Q: A tyrosine stands out at this site on a DUF2383 domain-containing protein from Pseudomonas: it sits in a loop, while the rest of the site is helical. The binder is a nanobody.

Target: MNAPQTLYRISHPLRISRYGAHISLSTAARIDVIDALTQTLRTTVSIQAQLECIEKKLHNVSFRPVQQMFCRLARANANYTRFLVTGIADLGGYTQAEGLYSLSGATETQCFADCLADICRGMRQLQVADAMLREFRECAIANKDPASKRLFEECTRRNAQFLSLIKNNLSHE

Starting binder: QVQLVESGGGLVQAEGSLRLSCLVSGDATVNHPAGWYRQAPGKQREFVARINTFDSTSYADSVRGRFTISKDNSKKTLYLQMGSLQPEDTAVYYCRLFADEVYWGQGTQVTVSS

Co-folded model of the target and the binder:
């Protein structure tokens, strides 16, 4: 049973989106966007756990360039995770840490190859998120909603930048 | 292998109704974000309706109040109930599923005569 364990409470916005003075989304549209951002957030949390697992395994190996590469990836992923949390909050949603932690999937006993495989799975999930975010942008354009358009452009940009960073650092080996 | 197969299209008079179905076959379920899109001749494909994993729905302004998206998890089927059809609704309608990959159906033609 994969029933949602994360509570999505849609309330009146606590603040105006920083990408516009006002986002004119209906309650149903907000839930739709919050759902997509939360799924993306769950993916980034899972990737973070895998990156940290790899970093832990590498501290016993004196190969500094590889260790530093995974450190940079973990930092970039954490920044993306924080952006997603803020975006969900700006729309009136919230994230529940316990639910997100339980979905990470990482364990201390995973081998290096299993961690990499899970990161690759996460990358495919971020590619699906990219398609969803582009769709939201197209809908905002069609509905003549420039504030929402700017929000989804920023989401798309950050998602694409992170995917590119992971691909450039992990796609070869 | 996941496939999406649309059905239910056809020719209908203005103000008429149609119900489109999208059967999800293979290893996926409809417990993923999914939606309906359409492409009129010579135009770009456009969003029509979306349903998320919490059954919350969104619609394009041009169809709000006339179209209803729904799903049946037991039948692995996504639906689009189209009412008050107008000639401007004439298009090929596609379903889309955001599962482990993004999947598209092959499309079903809807033609609304005046």
């Amino acid at each position: 049973m994969n029933a949602p364990q994360t509570l999505y409470r849609i309330s009146h916005p606590l603040r105006i989106s920083r990408y516009g003075a006002h986002i004119s989304l209906s309650t149903a549209a907000r839930i739709d966007v919050i759902d997509a951002l939360t799924q993306t957030l769950r993916t980034t949390v899972s990737i973070q756990a895998q990156l940290e697992c790899i970093e832990k395994k590498l501290h016993n190996v004196s190969f500094r360039p590889v260790q530093q590469m995974f450190c940079r990836l973990a930092r970039a992923n954490a920044n993306y995770t924080r952006f997603l949390v803020t975006g969900i909050a700006d729309l009136g949603g919230y994230t529940q840490a316990e639910g997100l932690y339980s979905l990470s999937g990482a364990t201390e006993t995973q081998c290096f190859a299993d961690c990499l495989a899970d990161i690759c799975r996460g990358m495919r999930q971020l590619q699906v998120a990219d398609a969803m975010l582009r769709e939201f942008r197209e809908c905002a354009i069609a509905n003549k909603d420039p504030a929402s358009k700017r929000l989804f452009e920023e989401c798309t940009r950050r998602n694409a930048q992170f995917l590119s960073l992971i691909k450039n650092n992990l796609s070869h080996e | 292998q996941v496939q999406l197969v649309e059905s239910g299209g056809g020719l209908v008079q203005a103000e008429g109704s149609l119900r489109l179905s999208c059967l999800v076959s293979g290893d996926a379920t409809v417990n993923h974000p999914a939606g309906w899109y359409r492409q009129a001749p010579g135009k770009q494909r456009e969003f029509v309706a979306r349903i998320n994993t919490f059954d919350s729905t969104s619609y394009a302004d041009s169809v709000r109040g006339r179209f209803t998206i729904s799903k049946d998890n037991s039948k692995k089927t996504l639906y689009l109930q189209m009412g008050s059809l107008q000639p401007e609704d004439t298009a090929v309608y596609y379903c889309r599923l955001f599962a482990d990959e993004v999947y598209w159906g092959q499309g079903t033609q809807v033609t609304v005569s005046s």

How should I read the trials?

A: Every structure and binding change here is a computed prediction, not an observation. Replacements are in the binder, numbered sequentially rather than by an antibody scheme.

Q: I need a binder at least as good as the starting design. Does F54Y+R96V clear that bar?

A: No, it is predicted to fall far short. F54 in CDR2 rests against target Y8 and D35, while R96 in CDR3 forms a salt bridge with target E135. The variant has no reliable pose. Losing that charge pair may matter, but the replacements cannot be judged separately.

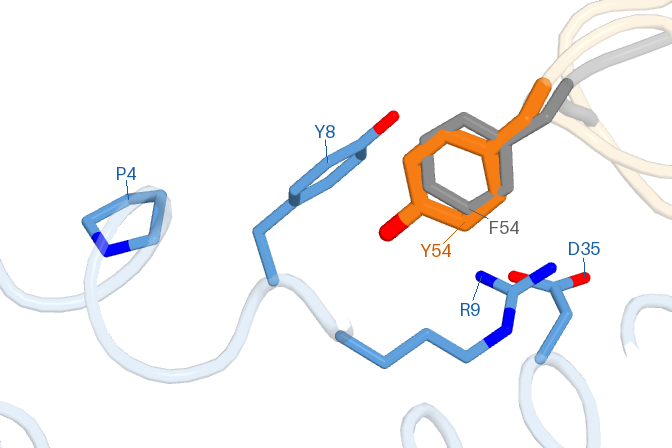
F54Y near target Y8 and D35, with the old side chain gray, the new one orange and target residues blue. Only one of the repeated predictions is pictured each time, with dashes for its possible hydrogen bonds; the text follows the consensus of the predictions, so the two can differ.

Q: Would R50L be preferred for engaging the target?

A: No, the starting design is predicted to bind far better. R50 in CDR2 pairs with target D32 and E135 and lies against F136. Leucine cannot balance those acids, which may explain why no dependable pose emerges.

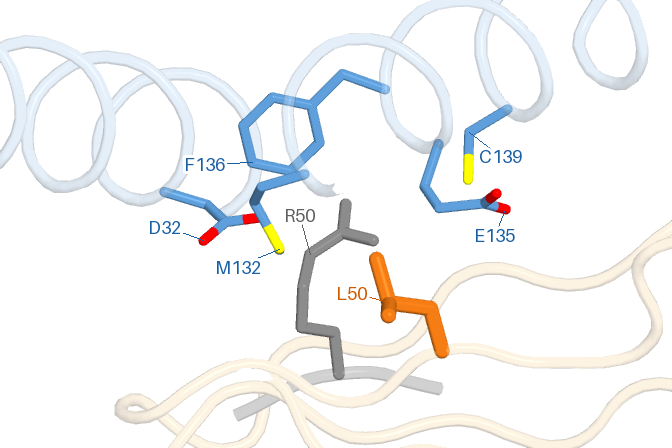
R50L with target D32, E135 and F136.

Q: Rate F98V+V102A: helps, hurts or neutral?

A: It hurts badly in the prediction. In CDR3, F98 covers target V128, A131 and M132, and V102 also meets V128. Both side chains shrink, probably leaving this hydrophobic patch poorly covered, and the pose becomes uncertain.

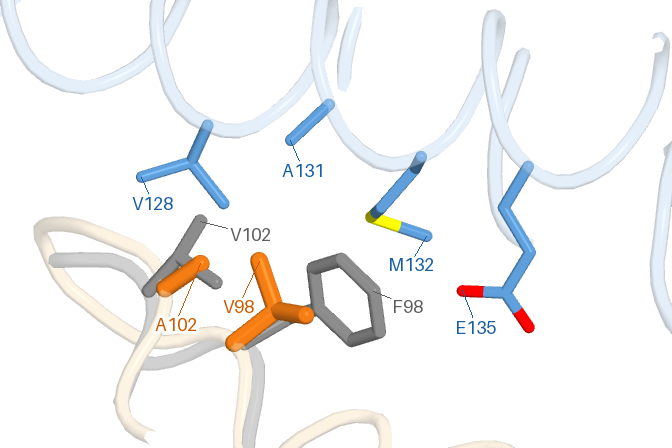
F98V+V102A laid onto the earlier pose, with target V128, A131 and M132.

Q: Tell me plainly whether T53V+F98G helps or harms binding.

A: It harms predicted binding severely. Valine lacks the hydroxyl that T53 in CDR2 uses to hydrogen-bond to target D35, and glycine removes the whole F98 side chain. Either loss could explain the lack of a credible pose.

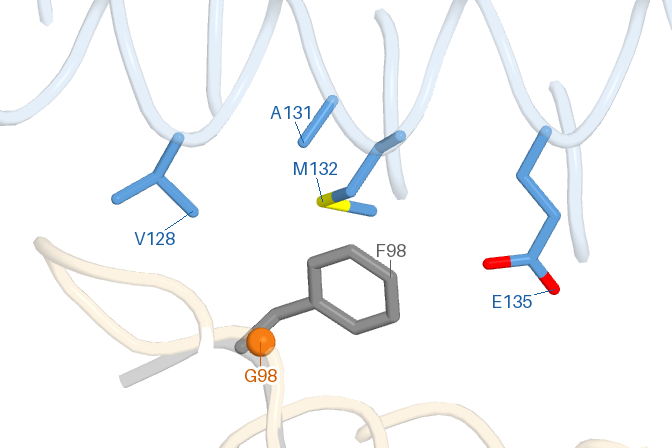
F98G laid onto the earlier pose, with target V128, A131 and M132.

Q: Does F54R strengthen binding?

A: Yes, it strengthens predicted binding and becomes the running best. Where phenylalanine only leans on target Y8 and D35, arginine hydrogen-bonds to Y8 and forms a salt bridge with D35. That pairing apparently outweighs the contacts binder N52 and T53 lose with D35.

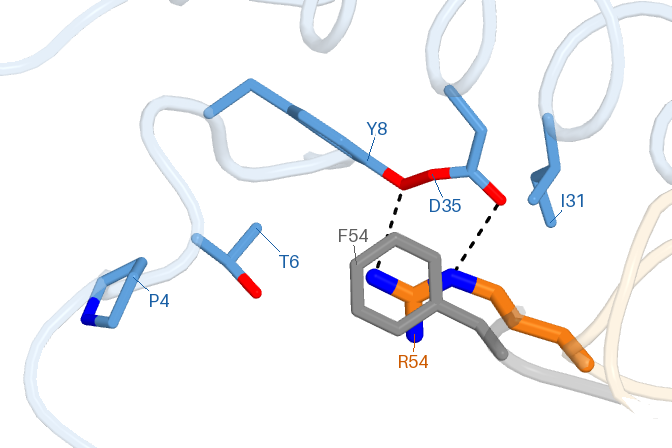
F54R with target Y8, I31 and D35.

Q: Should F98R bind worse than the running best?

A: Yes, far worse by prediction. F98 now lies across target V128, A131, M132 and E135. Arginine could in principle pair with E135, but no trustworthy pose appears, suggesting that this largely nonpolar patch prefers the ring.

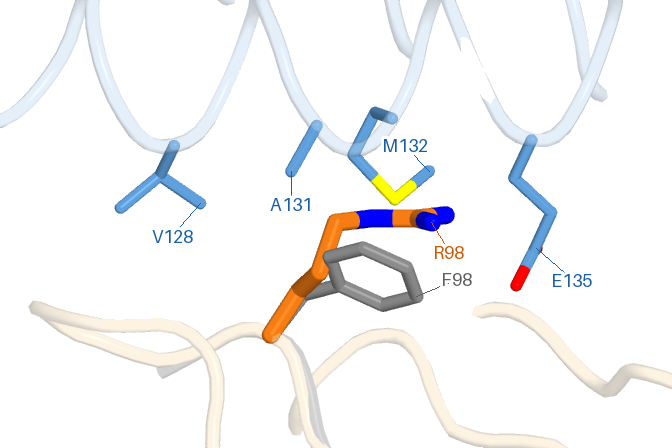
F98R laid onto the earlier pose, with target V128, M132 and E135.

Q: Does R50Q at least match the running best?

A: No, it is expected to fall well below it, and its placement is unresolved. Glutamine can form hydrogen bonds but cannot reproduce R50's salt bridges to target D32 and E135, so polarity alone seems insufficient.

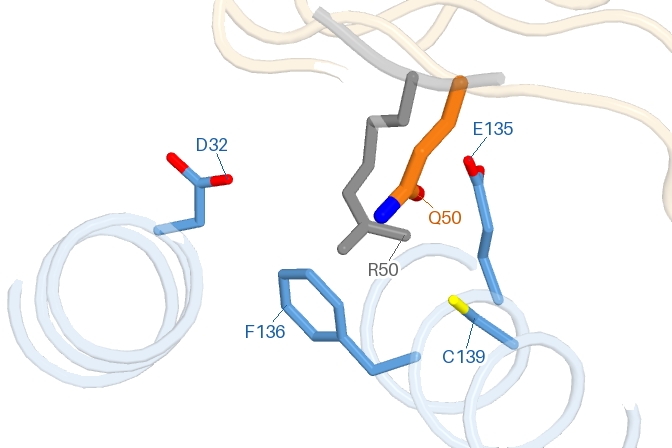
R50Q with target D32, E135 and F136.

Q: Would P33L+A99V be preferred over the running best?

A: No, the running best is predicted to bind much better. P33 in CDR1 sits against target M132, and A99 in CDR3 grazes target V128. The variant has no convincing pose. Added bulk or the loss of proline's rigidity could be responsible.

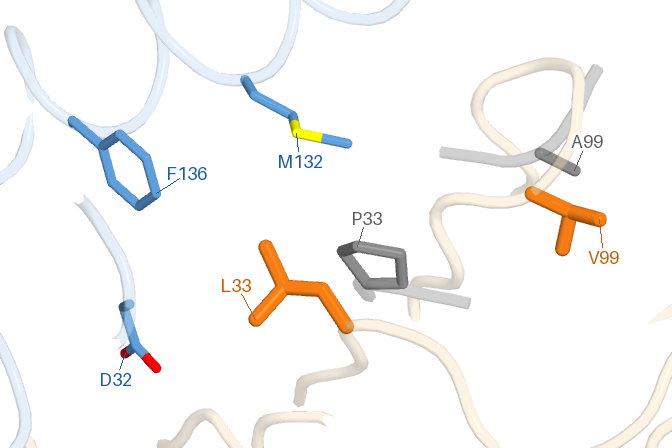
P33L+A99V with target D32, M132 and F136.

Q: How does S56R+F98T rate?

A: It hurts greatly in the model, leaving no settled pose. S56 in CDR2, hydrogen-bonded to the backbone of target A28, becomes much bulkier, while the F98 ring gives way to a small polar group. This fits the other F98 results, though S56R may contribute.

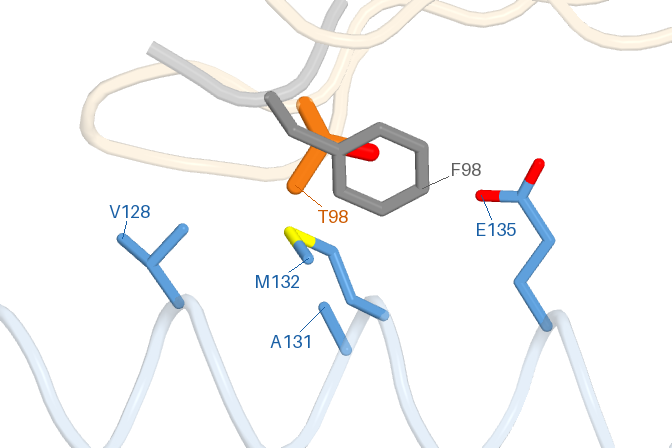
F98T with target V128, A131 and M132.

Q: Does R50F help or harm?

A: It does heavy harm to predicted binding. The ring fits against target M132, E135 and F136, but the salt bridges to D32 and E135 vanish. New hydrogen bonds from binder S56 to target D32 and binder R64 to target N143 do not compensate. As with leucine and glutamine, the missing charge is the likely cause.

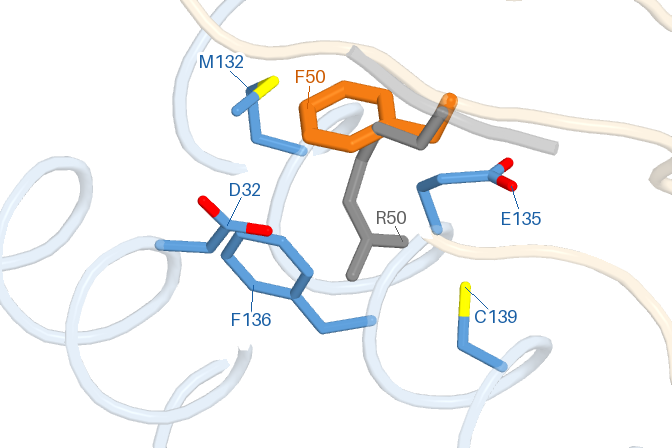
R50F with target D32, M132, E135 and F136.

Q: Does T53E+T57V make binding stronger?

A: Yes, computed binding improves, and both replacements are carried forward. Neither CDR2 position holds a steady target contact in the preceding design. V57 still has none, and E53 brings a like charge near target D35, normally a drawback. Binder R64 gains a hydrogen bond to target N143, but the contacts do not clearly explain the improvement.

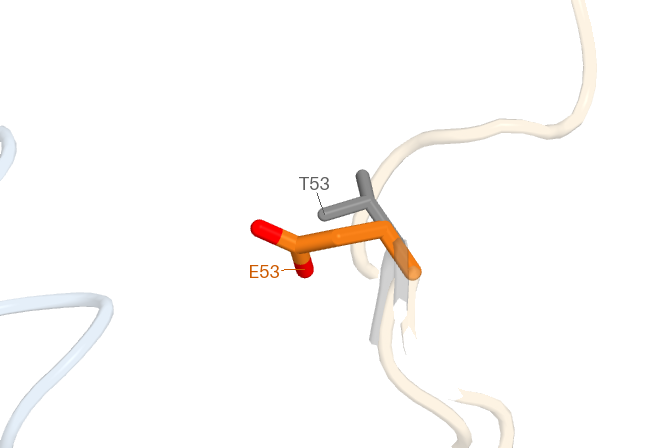
T53E, with no target residue close enough to be drawn.

Q: Should R54Y+E101Y bind worse than the running best?

A: Yes, it is predicted to be much worse, with no reliable pose. R54 lies against target I31 and pairs with D35, a salt bridge tyrosine cannot make. E101 in CDR3 only brushes target V128, though its replacement may also matter.

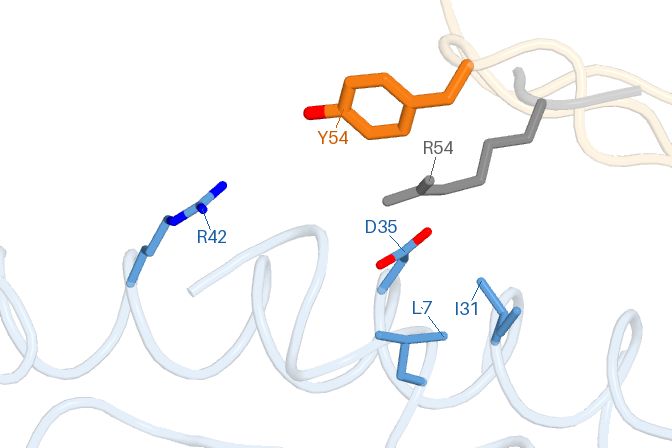
R54Y with target I31, D35 and R42.

Q: Does S56A clear the bar set by the running best?

A: Yes, it surpasses it in the prediction and takes its place. The hydrogen bond to target A28's backbone goes, and alanine settles against target D32. Binder N52 gains a hydrogen bond to target D35, and framework Y37 gains contact with target E138. The smaller side chain may let the interface seat more closely.

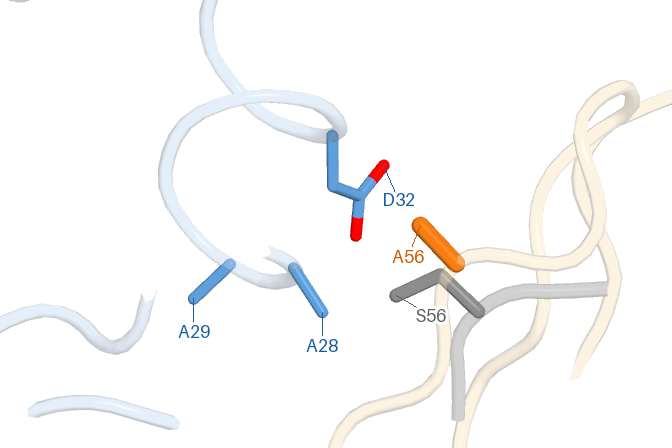
S56A with target A28, A29 and D32.

Q: Would R54Y alone be preferred?

A: No, the running best is expected to bind far better. Tyrosine touches target Y8 and D35 but loses the salt bridge. Binder Y37 also lets go of target E138, and binder A56 of target D32. Together with F54R, this suggests that position 54 benefits more from positive charge than from a ring.

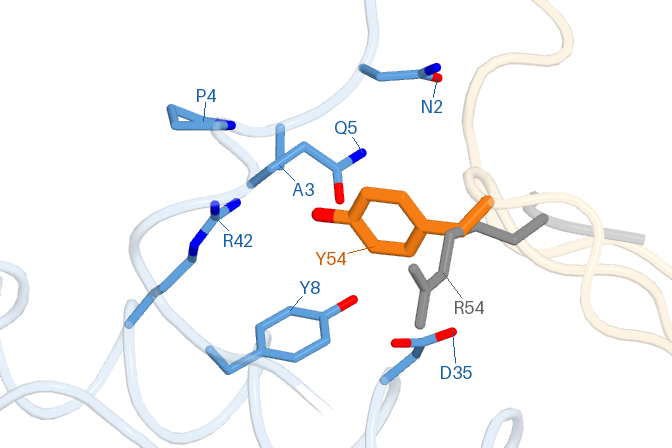
R54Y with target P4, Y8 and D35.

Q: Is E101G helpful, harmful or neutral?

A: Neutral in the model, so it is not kept. Glutamate and glycine both merely skim target V128, and binder V102 gains contact with target A131. This side chain seems to contribute little.

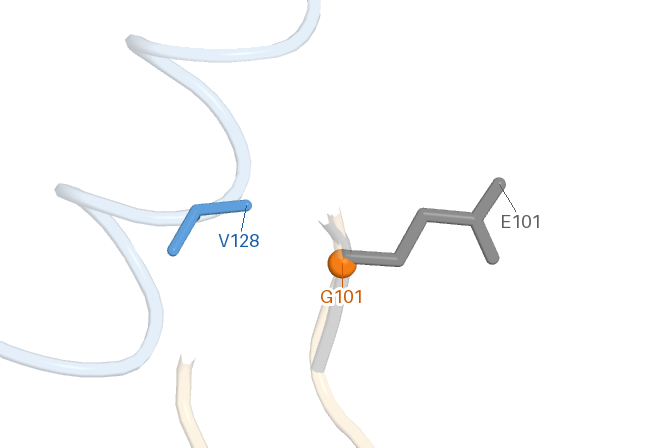
E101G with target V128.

Q: Plainly, does Y59R help or harm?

A: Neither, really: predicted binding is about level, and the running best stands. Y59 in CDR2 makes a backbone hydrogen bond with target N143, whereas arginine has only a glancing contact. Binder Y37 also fits less closely against target E138. Both losses appear tolerable.

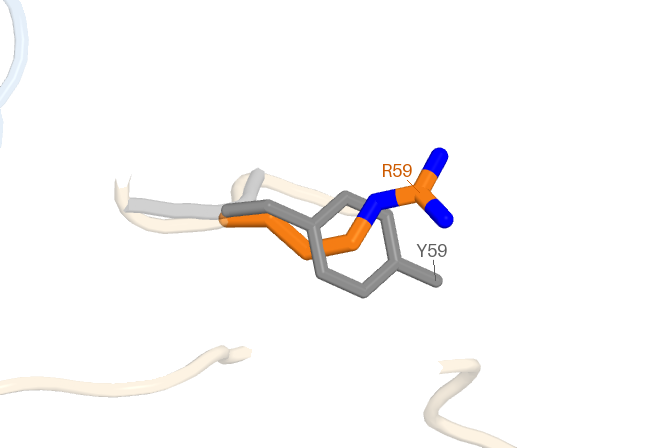
Y59R, with no target residue close enough to be drawn.

Q: Does P33E strengthen binding?

A: No, predicted binding gets much weaker. Glutamate keeps the contact with target M132 but puts negative charge near target D32. In the binder's framework, Y37 loses target E138 and F47 loses target E135. Repulsion, perhaps with lost loop rigidity, probably unsettles the interface.

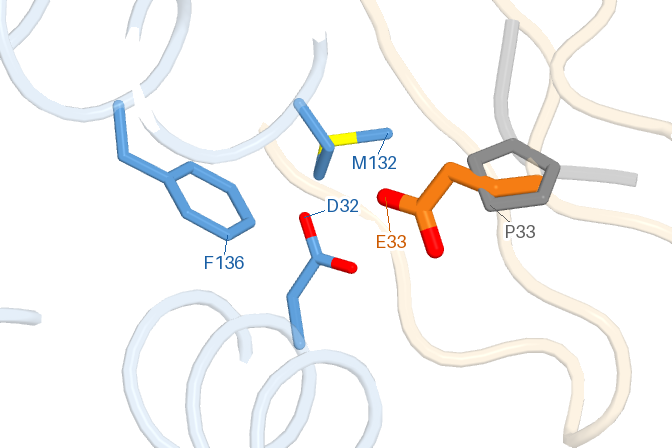
P33E with target D32, M132 and F136.

Q: Should P33E+Y59Q bind worse than the running best?

A: Yes, far worse in the model. E33 again lies near target D32, and the same framework contacts disappear. Q59 loses the bond to target N143, while binder A56 picks up target I31. P33E alone causes a large drop, and Y59Q does not rescue it.

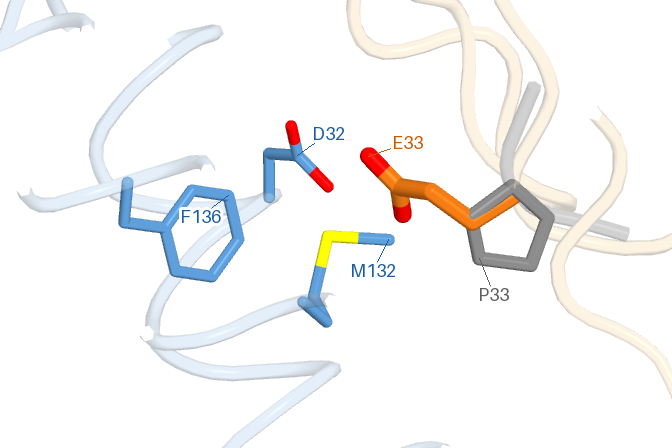
P33E with target D32, M132 and F136.

Q: Which design is best overall?

A: The one carrying T53E+F54R+S56A+T57V. It is predicted to bind far better than the start, and its modelled interface is confident.

Final binder: QVQLVESGGGLVQAEGSLRLSCLVSGDATVNHPAGWYRQAPGKQREFVARINERDAVSYADSVRGRFTISKDNSKKTLYLQMGSLQPEDTAVYYCRLFADEVYWGQGTQVTVSS

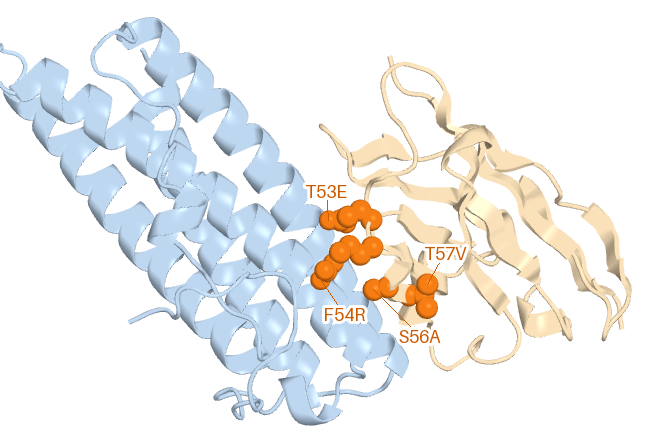
The final complex, target pale blue and binder pale orange, with side chains that differ from the start as orange spheres.

Q: What does this target want from a binder?

A: The predictions favor positive charge facing its acids: binder R50 against target D32 and E135, and binder R54 against target D35. Binder R96 also pairs with E135, though it is never replaced alone.

They favor a large hydrophobic ring at binder position 98, covering target V128, A131 and M132, with P33 and V102 flanking that patch. At 56, alanine does better than serine. Binder Y37, F47 and N52 add contacts but are untested, E53 and V57 help as a pair for unclear reasons, and positions 59 and 101 tolerate the single replacements tried.

They disfavor uncharged side chains at 50 or 54, giving up the ring at 98, and an acid at 33 beside target D32.